Biochemist: A loop phenylalanine, set between a proline and a glycine, marks this site on an actinomycete 7,8-dihydroneopterin aldolase.

The target sequence is MSQHDDANRGGGTLPGPGPDRITLTGVTGRGFHGVLAEEKRDGQPFIVDAVMYLDLRPAGRTDDLSRTVHYGEIAELIHHEIESRPVELIETLADRTARLILERYPSVDRVDLTVNKPEAPITVPFGNVAVSVSREREP

Our 75-residue minibinder starts as NPEVKQRKKKFKYQFELAKNDPNAFRIMKVAVKSFAERYGIEELLKLLFKKLTPEELYKHLQKAIKELEKKLAKQ

Folding the sequences together gives this model.
Amino acid sequence: MSQHDDANRGGGTLPGPGPDRITLTGVTGRGFHGVLAEEKRDGQPFIVDAVMYLDLRPAGRTDDLSRTVHYGEIAELIHHEIESRPVELIETLADRTARLILERYPSVDRVDLTVNKPEAPITVPFGNVAVSVSREREP
Amino acid sequence: NPEVKQRKKKFKYQFELAKNDPNAFRIMKVAVKSFAERYGIEELLKLLFKKLTPEELYKHLQKAIKELEKKLAKQ
């Protein structure tokens, strides 16, 4: 099996309507991220949505789990990152989590990841606040 | 109770968004679950396992908040 010319190498984005991807939405946990003492003491829900870009043709043609990534494991990884050592910024949580997915799953070329913080202690009325990052594998 | 009053206002805004946006609705459901867990509102926790519209969820939420406020006023 060779990947030499079958996939976009070198970290560039794929053109067109969208490359193959696994979309994992709504991973929810209680985390203690935030700058305020109340956030660090009480915690709050965080919701992570992640899109992992990889070539799905080998798995789809062979029905072989070893040729894709285990999205259940990725969900557990994300959930652990929500509940792990607190950071002050959801930007940091988003960046850390996206990079960890890339590191642990070499076949994933890019991760788009959003952290939602619906209970952020903002003094004006709002519906949600979220940070989205896009991270690609470095050449 | 000032925390409950603040959450009432926030839920109203979340409901208005959720009426026409499924993404906003899933966000609202997480907030309702967190609220129900914090105040021990088992009725809402059980309700969240059912298929509901935003309007149905909000109606039950408003009823639950009214009962919570009544209980807190007696303490």
């Amino acid at each position: 099996m060779s990947q030499h010319d079958d996939a976009n190498r070198g970290g560039g984005t794929l053109p067109g309507p969208g490359p193959d991807r696994i979309t994992l939405t709504g991973v929810t946990g209680r985390g203690f991220h935030g700058v305020l003492a109340e956030e660090k003491r009480d915690g709050q829900p965080f919701i992570v949505d992640a899109v992992m870009y990889l070539d799905l043709r080998p798995a789809g043609r062979t029905d072989d789990l070893s040729r894709t990534v285990h999205y259940g494991e990725i969900a557990e990884l994300i959930h652990h990152e929500i509940e792990s050592r607190p950071v002050e910024l959801i930007e940091t949580l988003a960046d850390r989590t996206a990079r960890l997915i890339l590191e642990r799953y070499p076949s994933v070329d890019r991760v788009d990841l959003t952290v939602n913080k619906p209970e952020a202690p903002i003094t004006v009325p709002f519906g949600n606040v979220a940070v989205s990052v896009s991270r690609e594998r470095e050449p | 109770n000032p925390e409950v009053k603040q959450r009432k206002k926030k839920f109203k805004y979340q409901f208005e968004l959720a009426k026409n946006d499924p993404n906003a609705f899933r966000i609202m459901k997480v907030a309702v679950k967190s609220f129900a867990e914090r105040y021990g509102i088992e009725e809402l926790l059980k309700l969240l396992f059912k298929k509901l519209t935003p309007e149905e969820l909000y109606k039950h939420l408003q009823k639950a908040i009214k009962e919570l406020e009544k209980k807190l006023a007696k303490q």

Structural biologist: Every structure and outcome here comes from computation, with no assay behind it. The binder's first helix lies along the target's P118 to N128 loop, and its second crosses the neighbouring strands. Each design is compared with the working design, the best so far.

Biochemist: Do R7Q and R26E make it a better binder?

Structural biologist: No, a worse one is predicted. Binder R7 and R26 start with salt bridges to target E119 and D49, respectively. The new placement is uncertain, but both positive charges are gone, and glutamate may repel D49.

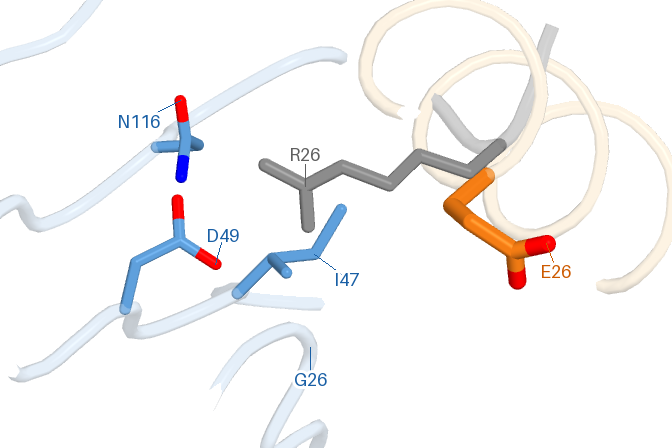
R26E near target I47 and D49, with the old side chain gray, the new one orange and target residues blue. Throughout, dashed lines are the polar contacts of just the one model drawn; the discussion ignores those that don't recur across predictions.

Biochemist: Estimate whether R7Y with S34K improves, impairs or maintains binding.

Structural biologist: It likely impairs it greatly, and no reliable complex is predicted. Binder S34 rests on target P45 and hydrogen-bonds to E119, which also pairs with binder R7. Lysine may be too long there, while tyrosine forfeits the salt bridge.

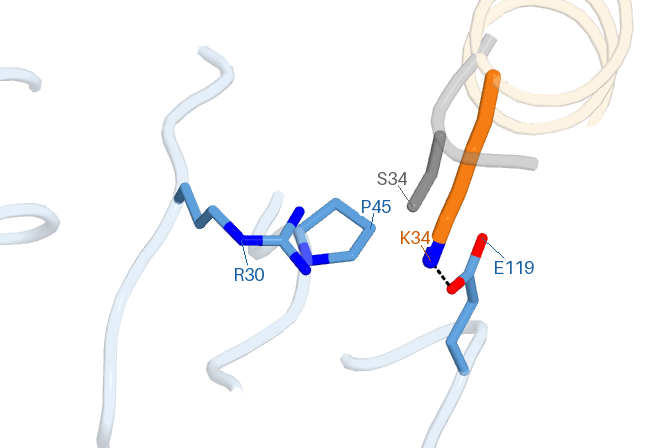
S34K near target R30, P45 and E119.

Biochemist: True or false: R7E, K10M and L17F weaken the binder.

Structural biologist: True, it is predicted to weaken, with its position unresolved. Binder K10 originally hydrogen-bonds to the target's P118 backbone and lies against F126, while binder L17 grazes target G127. Methionine lacks lysine's donor group, and glutamate may repel target E119.

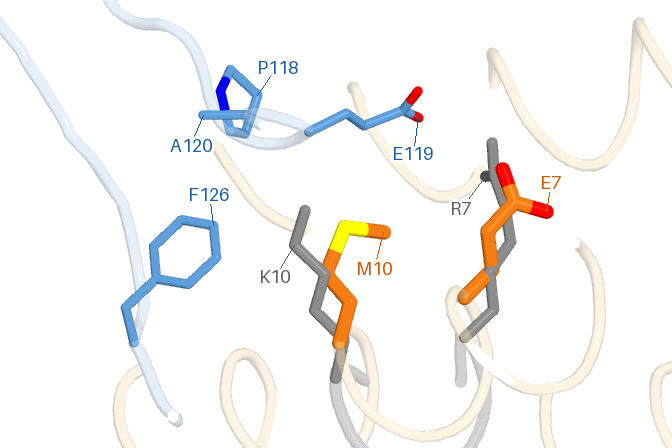
K10M and R7E near target P118, E119 and F126.

Biochemist: Will V30W let the binder engage more strongly?

Structural biologist: No, far less strongly, by prediction. Binder V30, on helix 2, nestles against target P45 and I47. No dependable arrangement emerges with tryptophan, suggesting that its rings cannot fit between helix and strand.

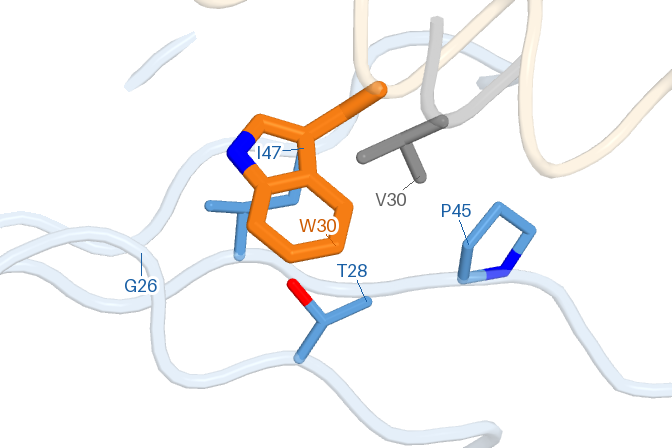
V30W near target T28, P45 and I47.

Biochemist: Can you tell me whether K10L with R26S improves or worsens binding?

Structural biologist: It sharply worsens predicted binding and leaves the docking unclear. Leucine cannot donate lysine's hydrogen bond to the target's P118 backbone, nor serine form a salt bridge with D49, so both helices probably lose an anchor.

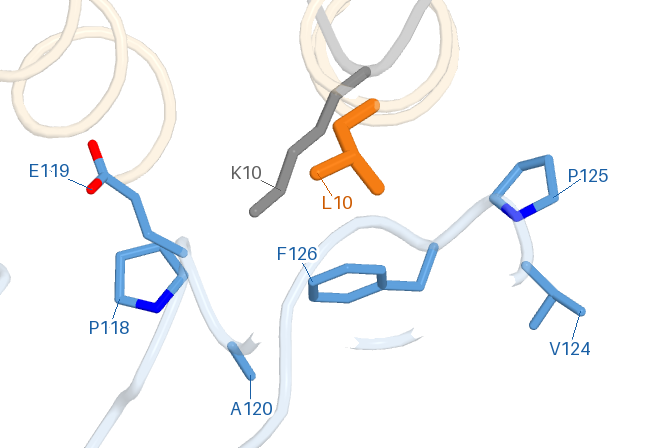
K10L near target P118 and F126.

Biochemist: Is binding impaired by Q6M, Y13L and R26F?

Structural biologist: Yes, modelled binding is impaired. Beforehand, binder Q6 skims target I122, Y13 leans on target P125, and R26 pairs with target D49. Losing that pair may matter, but without a trustworthy structure the three changes are hard to interpret.

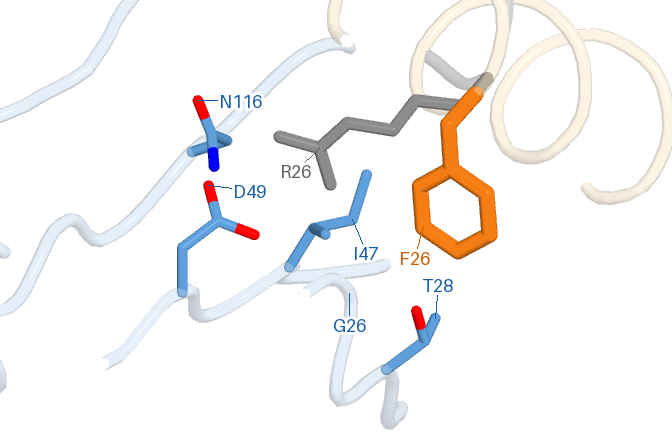
R26F near target G26, I47 and D49.

Biochemist: Do F15Y and K71E make a better binder?

Structural biologist: No, the prediction is about the same. Neither position, on helices 1 and 4, keeps steady contact with the target before or after. The start remains the working design.

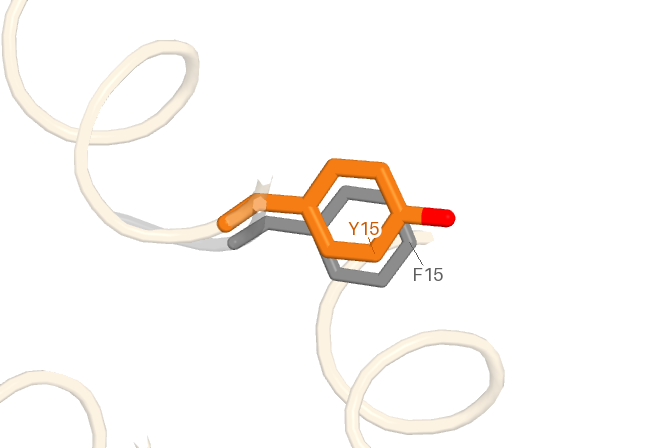
F15Y, with no target residue close enough to draw.

Biochemist: What is your estimate for Y13V?

Structural biologist: It improves predicted binding greatly and joins the working design. Tyrosine rests on target P125; valine meets both P125 and F126, and binder K9 now reaches P125 too. The smaller side chain probably lets helix 1 settle closer to the loop.

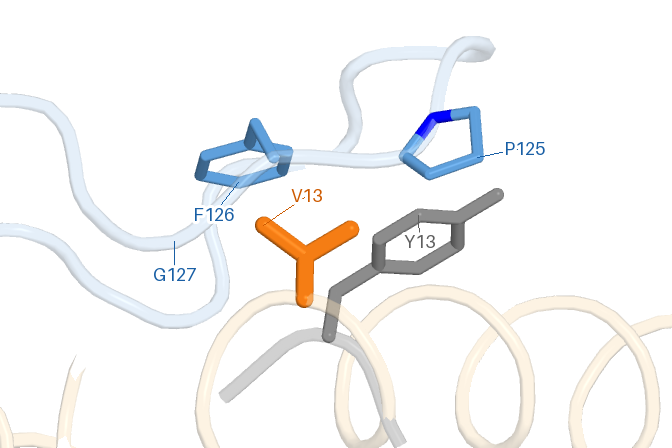
Y13V near target P125, F126 and G127.

Biochemist: True or false: I27N with V30Y makes a weaker binder.

Structural biologist: True, a far weaker one is expected, with no settled placement. Binder I27 covers target N116, P118 and N128, and V30 covers target P45 and I47. Asparagine sacrifices hydrophobic surface, and tyrosine may crowd the strand as tryptophan seems to.

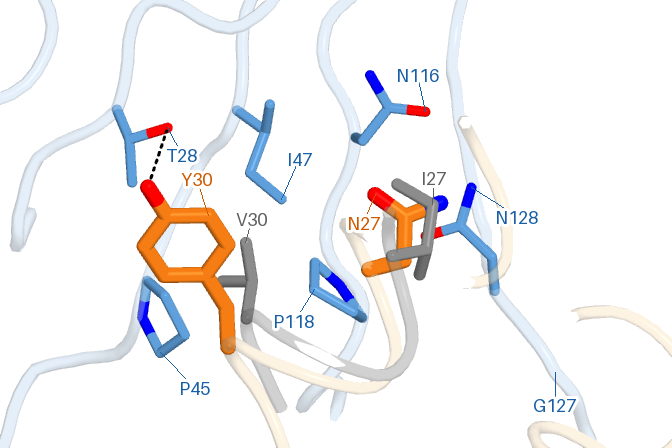
V30Y and I27N near target P45, I47, P118 and N128.

Biochemist: Will K10N, N23K and R26F make it engage more strongly?

Structural biologist: Yes, far more strongly in the prediction, and all three are kept. Binder K10, by now bonded to the target's A120 backbone, gives way to an asparagine that hydrogen-bonds to the F126 backbone while still lying against that residue. Binder N23 has no steady contact, but K23 takes over the salt bridge to target D49, and binder F26 covers target G26 and I47. Binder I27 trades target N116 for I47, and binder Q6 loses a hydrogen bond to the target's I122 backbone.

R26F also appears in an earlier, poorer design. It may suit this one because lysine keeps D49 paired, though no design isolates that effect.

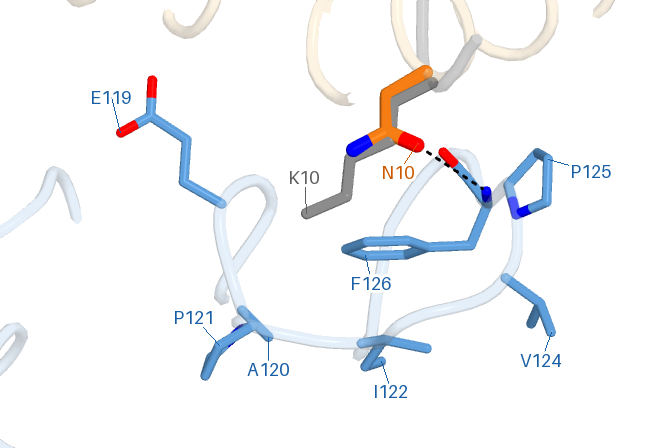
K10N near target A120 and F126.

Biochemist: Do N10Y, L17V and F35Y improve or worsen binding?

Structural biologist: They worsen it, as modelled. Binder Y10 spreads over target V124, P125 and F126, but its hydrogen bond moves from the F126 backbone to that of I122. Binder V17 loses a faint touch on target G127, and position 35 still just brushes target E119. Broader packing may not repay the displaced bond.

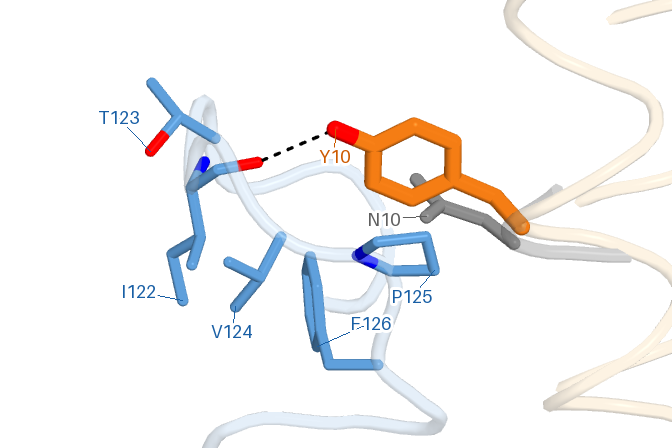
N10Y near target I122, V124, P125 and F126.

Biochemist: Is binding impaired, preserved or enhanced by K23L with I27H?

Structural biologist: It is predicted to be severely impaired. Leucine drops the salt bridge to target D49 and only grazes T25. Histidine meets target I47 and N116 but leaves P118 and N128. Binder F26 also loses target I47, and a new hydrogen bond from binder Q14 to the target's P118 backbone apparently cannot compensate.

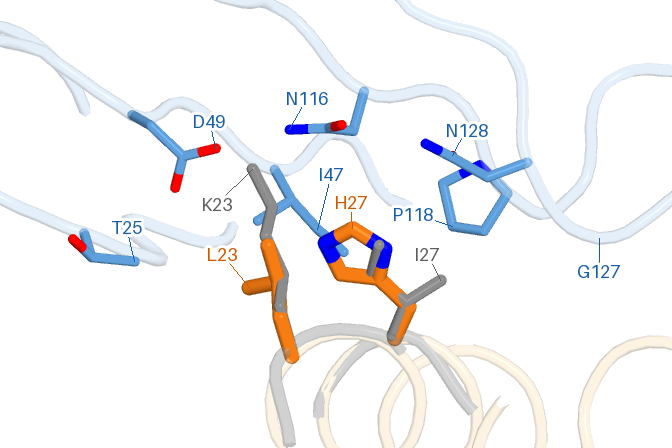
I27H and K23L near target I47, D49 and P118.

Biochemist: Does K23H make a better binder?

Structural biologist: No, it is predicted to be much the same, so lysine stays. Histidine replaces the salt bridge to target D49 with a hydrogen bond, suggesting that a suitable polar partner can suffice.

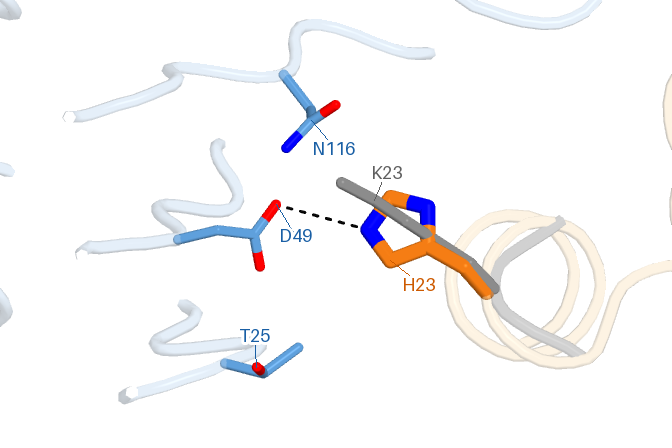
K23H near target T25, D49 and N116.

Biochemist: Estimate the effect of K9R with R38K.

Structural biologist: They are expected to maintain binding, and neither is kept. Arginine at position 9 lies on target P125 as lysine does. Binder K38 loses R38's salt bridge to target D42, so that pairing seems dispensable.

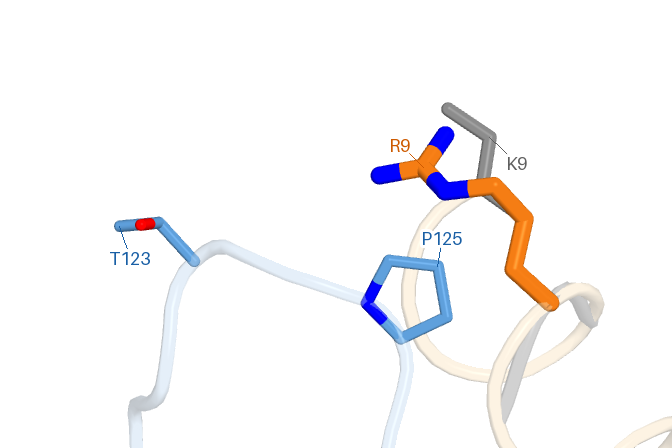
K9R near target T123 and P125.

Biochemist: True or false: F26L weakens the binder.

Structural biologist: True, predicted binding weakens. Phenylalanine lies across target G26 and I47, which leucine scarcely reaches. Glycine has no side chain, so it probably leaves a flat patch that a broad ring covers better.

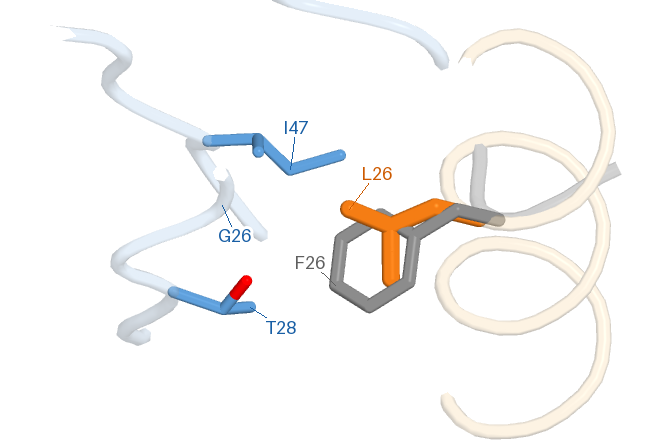
F26L near target G26, T28 and I47.

Biochemist: Will V13Y let the working design engage more strongly?

Structural biologist: No, less strongly, as computed. Valine here touches target P125, F126 and G127, whereas tyrosine loses G127. Again the loop appears to prefer the compact side chain.

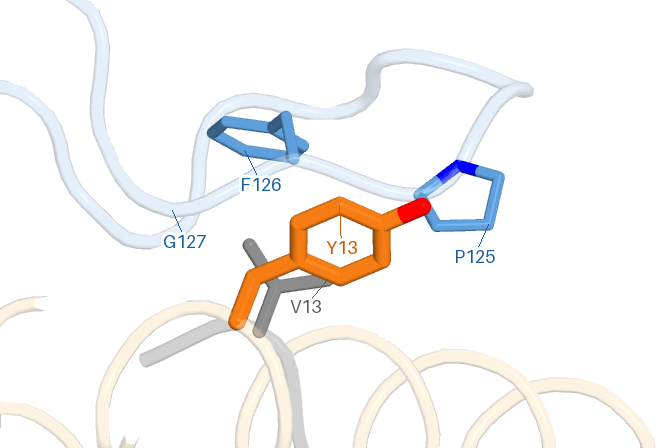
V13Y near target P125, F126 and G127.

Biochemist: Can you tell me whether K9A with A31T improves or worsens binding?

Structural biologist: It improves predicted binding, and both changes carry forward. Binder A9 still touches target P125, so length seems unnecessary there. Binder A31 only brushes target E119, while threonine sits against P118. Its branch may fill a small gap, although either change could supply the gain.

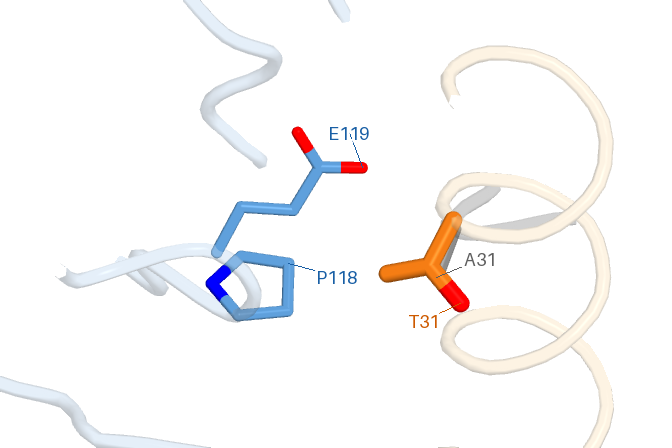
A31T near target P118 and E119.

Biochemist: Is binding impaired, preserved or enhanced by P2K, K23Y and T31S?

Structural biologist: It is heavily impaired in the prediction. Position 2 has no steady contact either way. Binder Y23 swaps the salt bridge for hydrogen bonds to target D49 and N116, lying against T25 and D49. Binder S31 hardly reaches target P118 or E119, and binder I27 loses target I47. Looser packing may outweigh the new bonds.

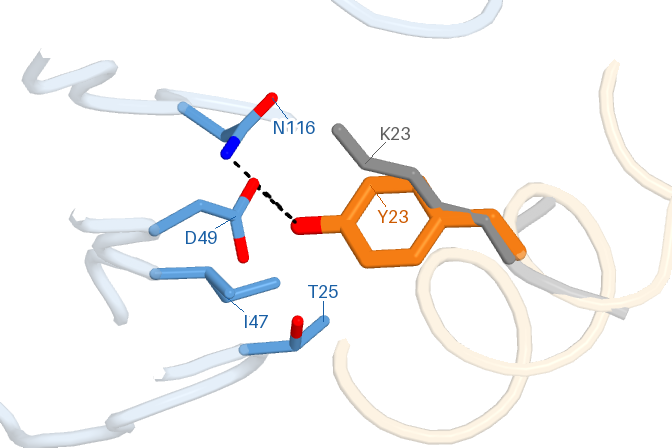
K23Y near target T25, D49 and N116.

Biochemist: Which design comes out best overall?

Structural biologist: The one carrying K9A, K10N, Y13V, N23K, R26F and A31T, predicted to bind far better than the start, with a confidently modelled interface.

Its sequence is NPEVKQRKANFKVQFELAKNDPKAFFIMKVTVKSFAERYGIEELLKLLFKKLTPEELYKHLQKAIKELEKKLAKQ

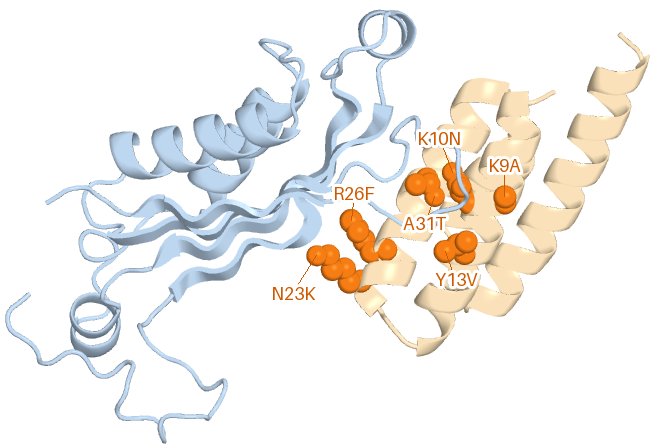
The whole final complex, target pale blue and binder pale orange, with side chains that differ from the start as orange spheres.

Biochemist: So what does this target want from a binder?

Structural biologist: On helix 1, the predictions favor compact A9 and V13 against target P125, with the amides of binder N10 and Q14 bonding to the target backbone at F126 and G127. Binder R7, along with S34 on helix 2, engages target E119, though neither is changed alone.

On helix 2, they favor an aromatic ring at 26 over target G26 and I47, branched side chains at 27, 30 and 31 against target P45, I47 and P118, and lysine or histidine at 23 for target D49. They disfavor large rings at 13 and 30 and leucine at 26. Less certainly, since these changes come in combinations, they also disfavor polar residues at 27 and leaving D49 unpaired.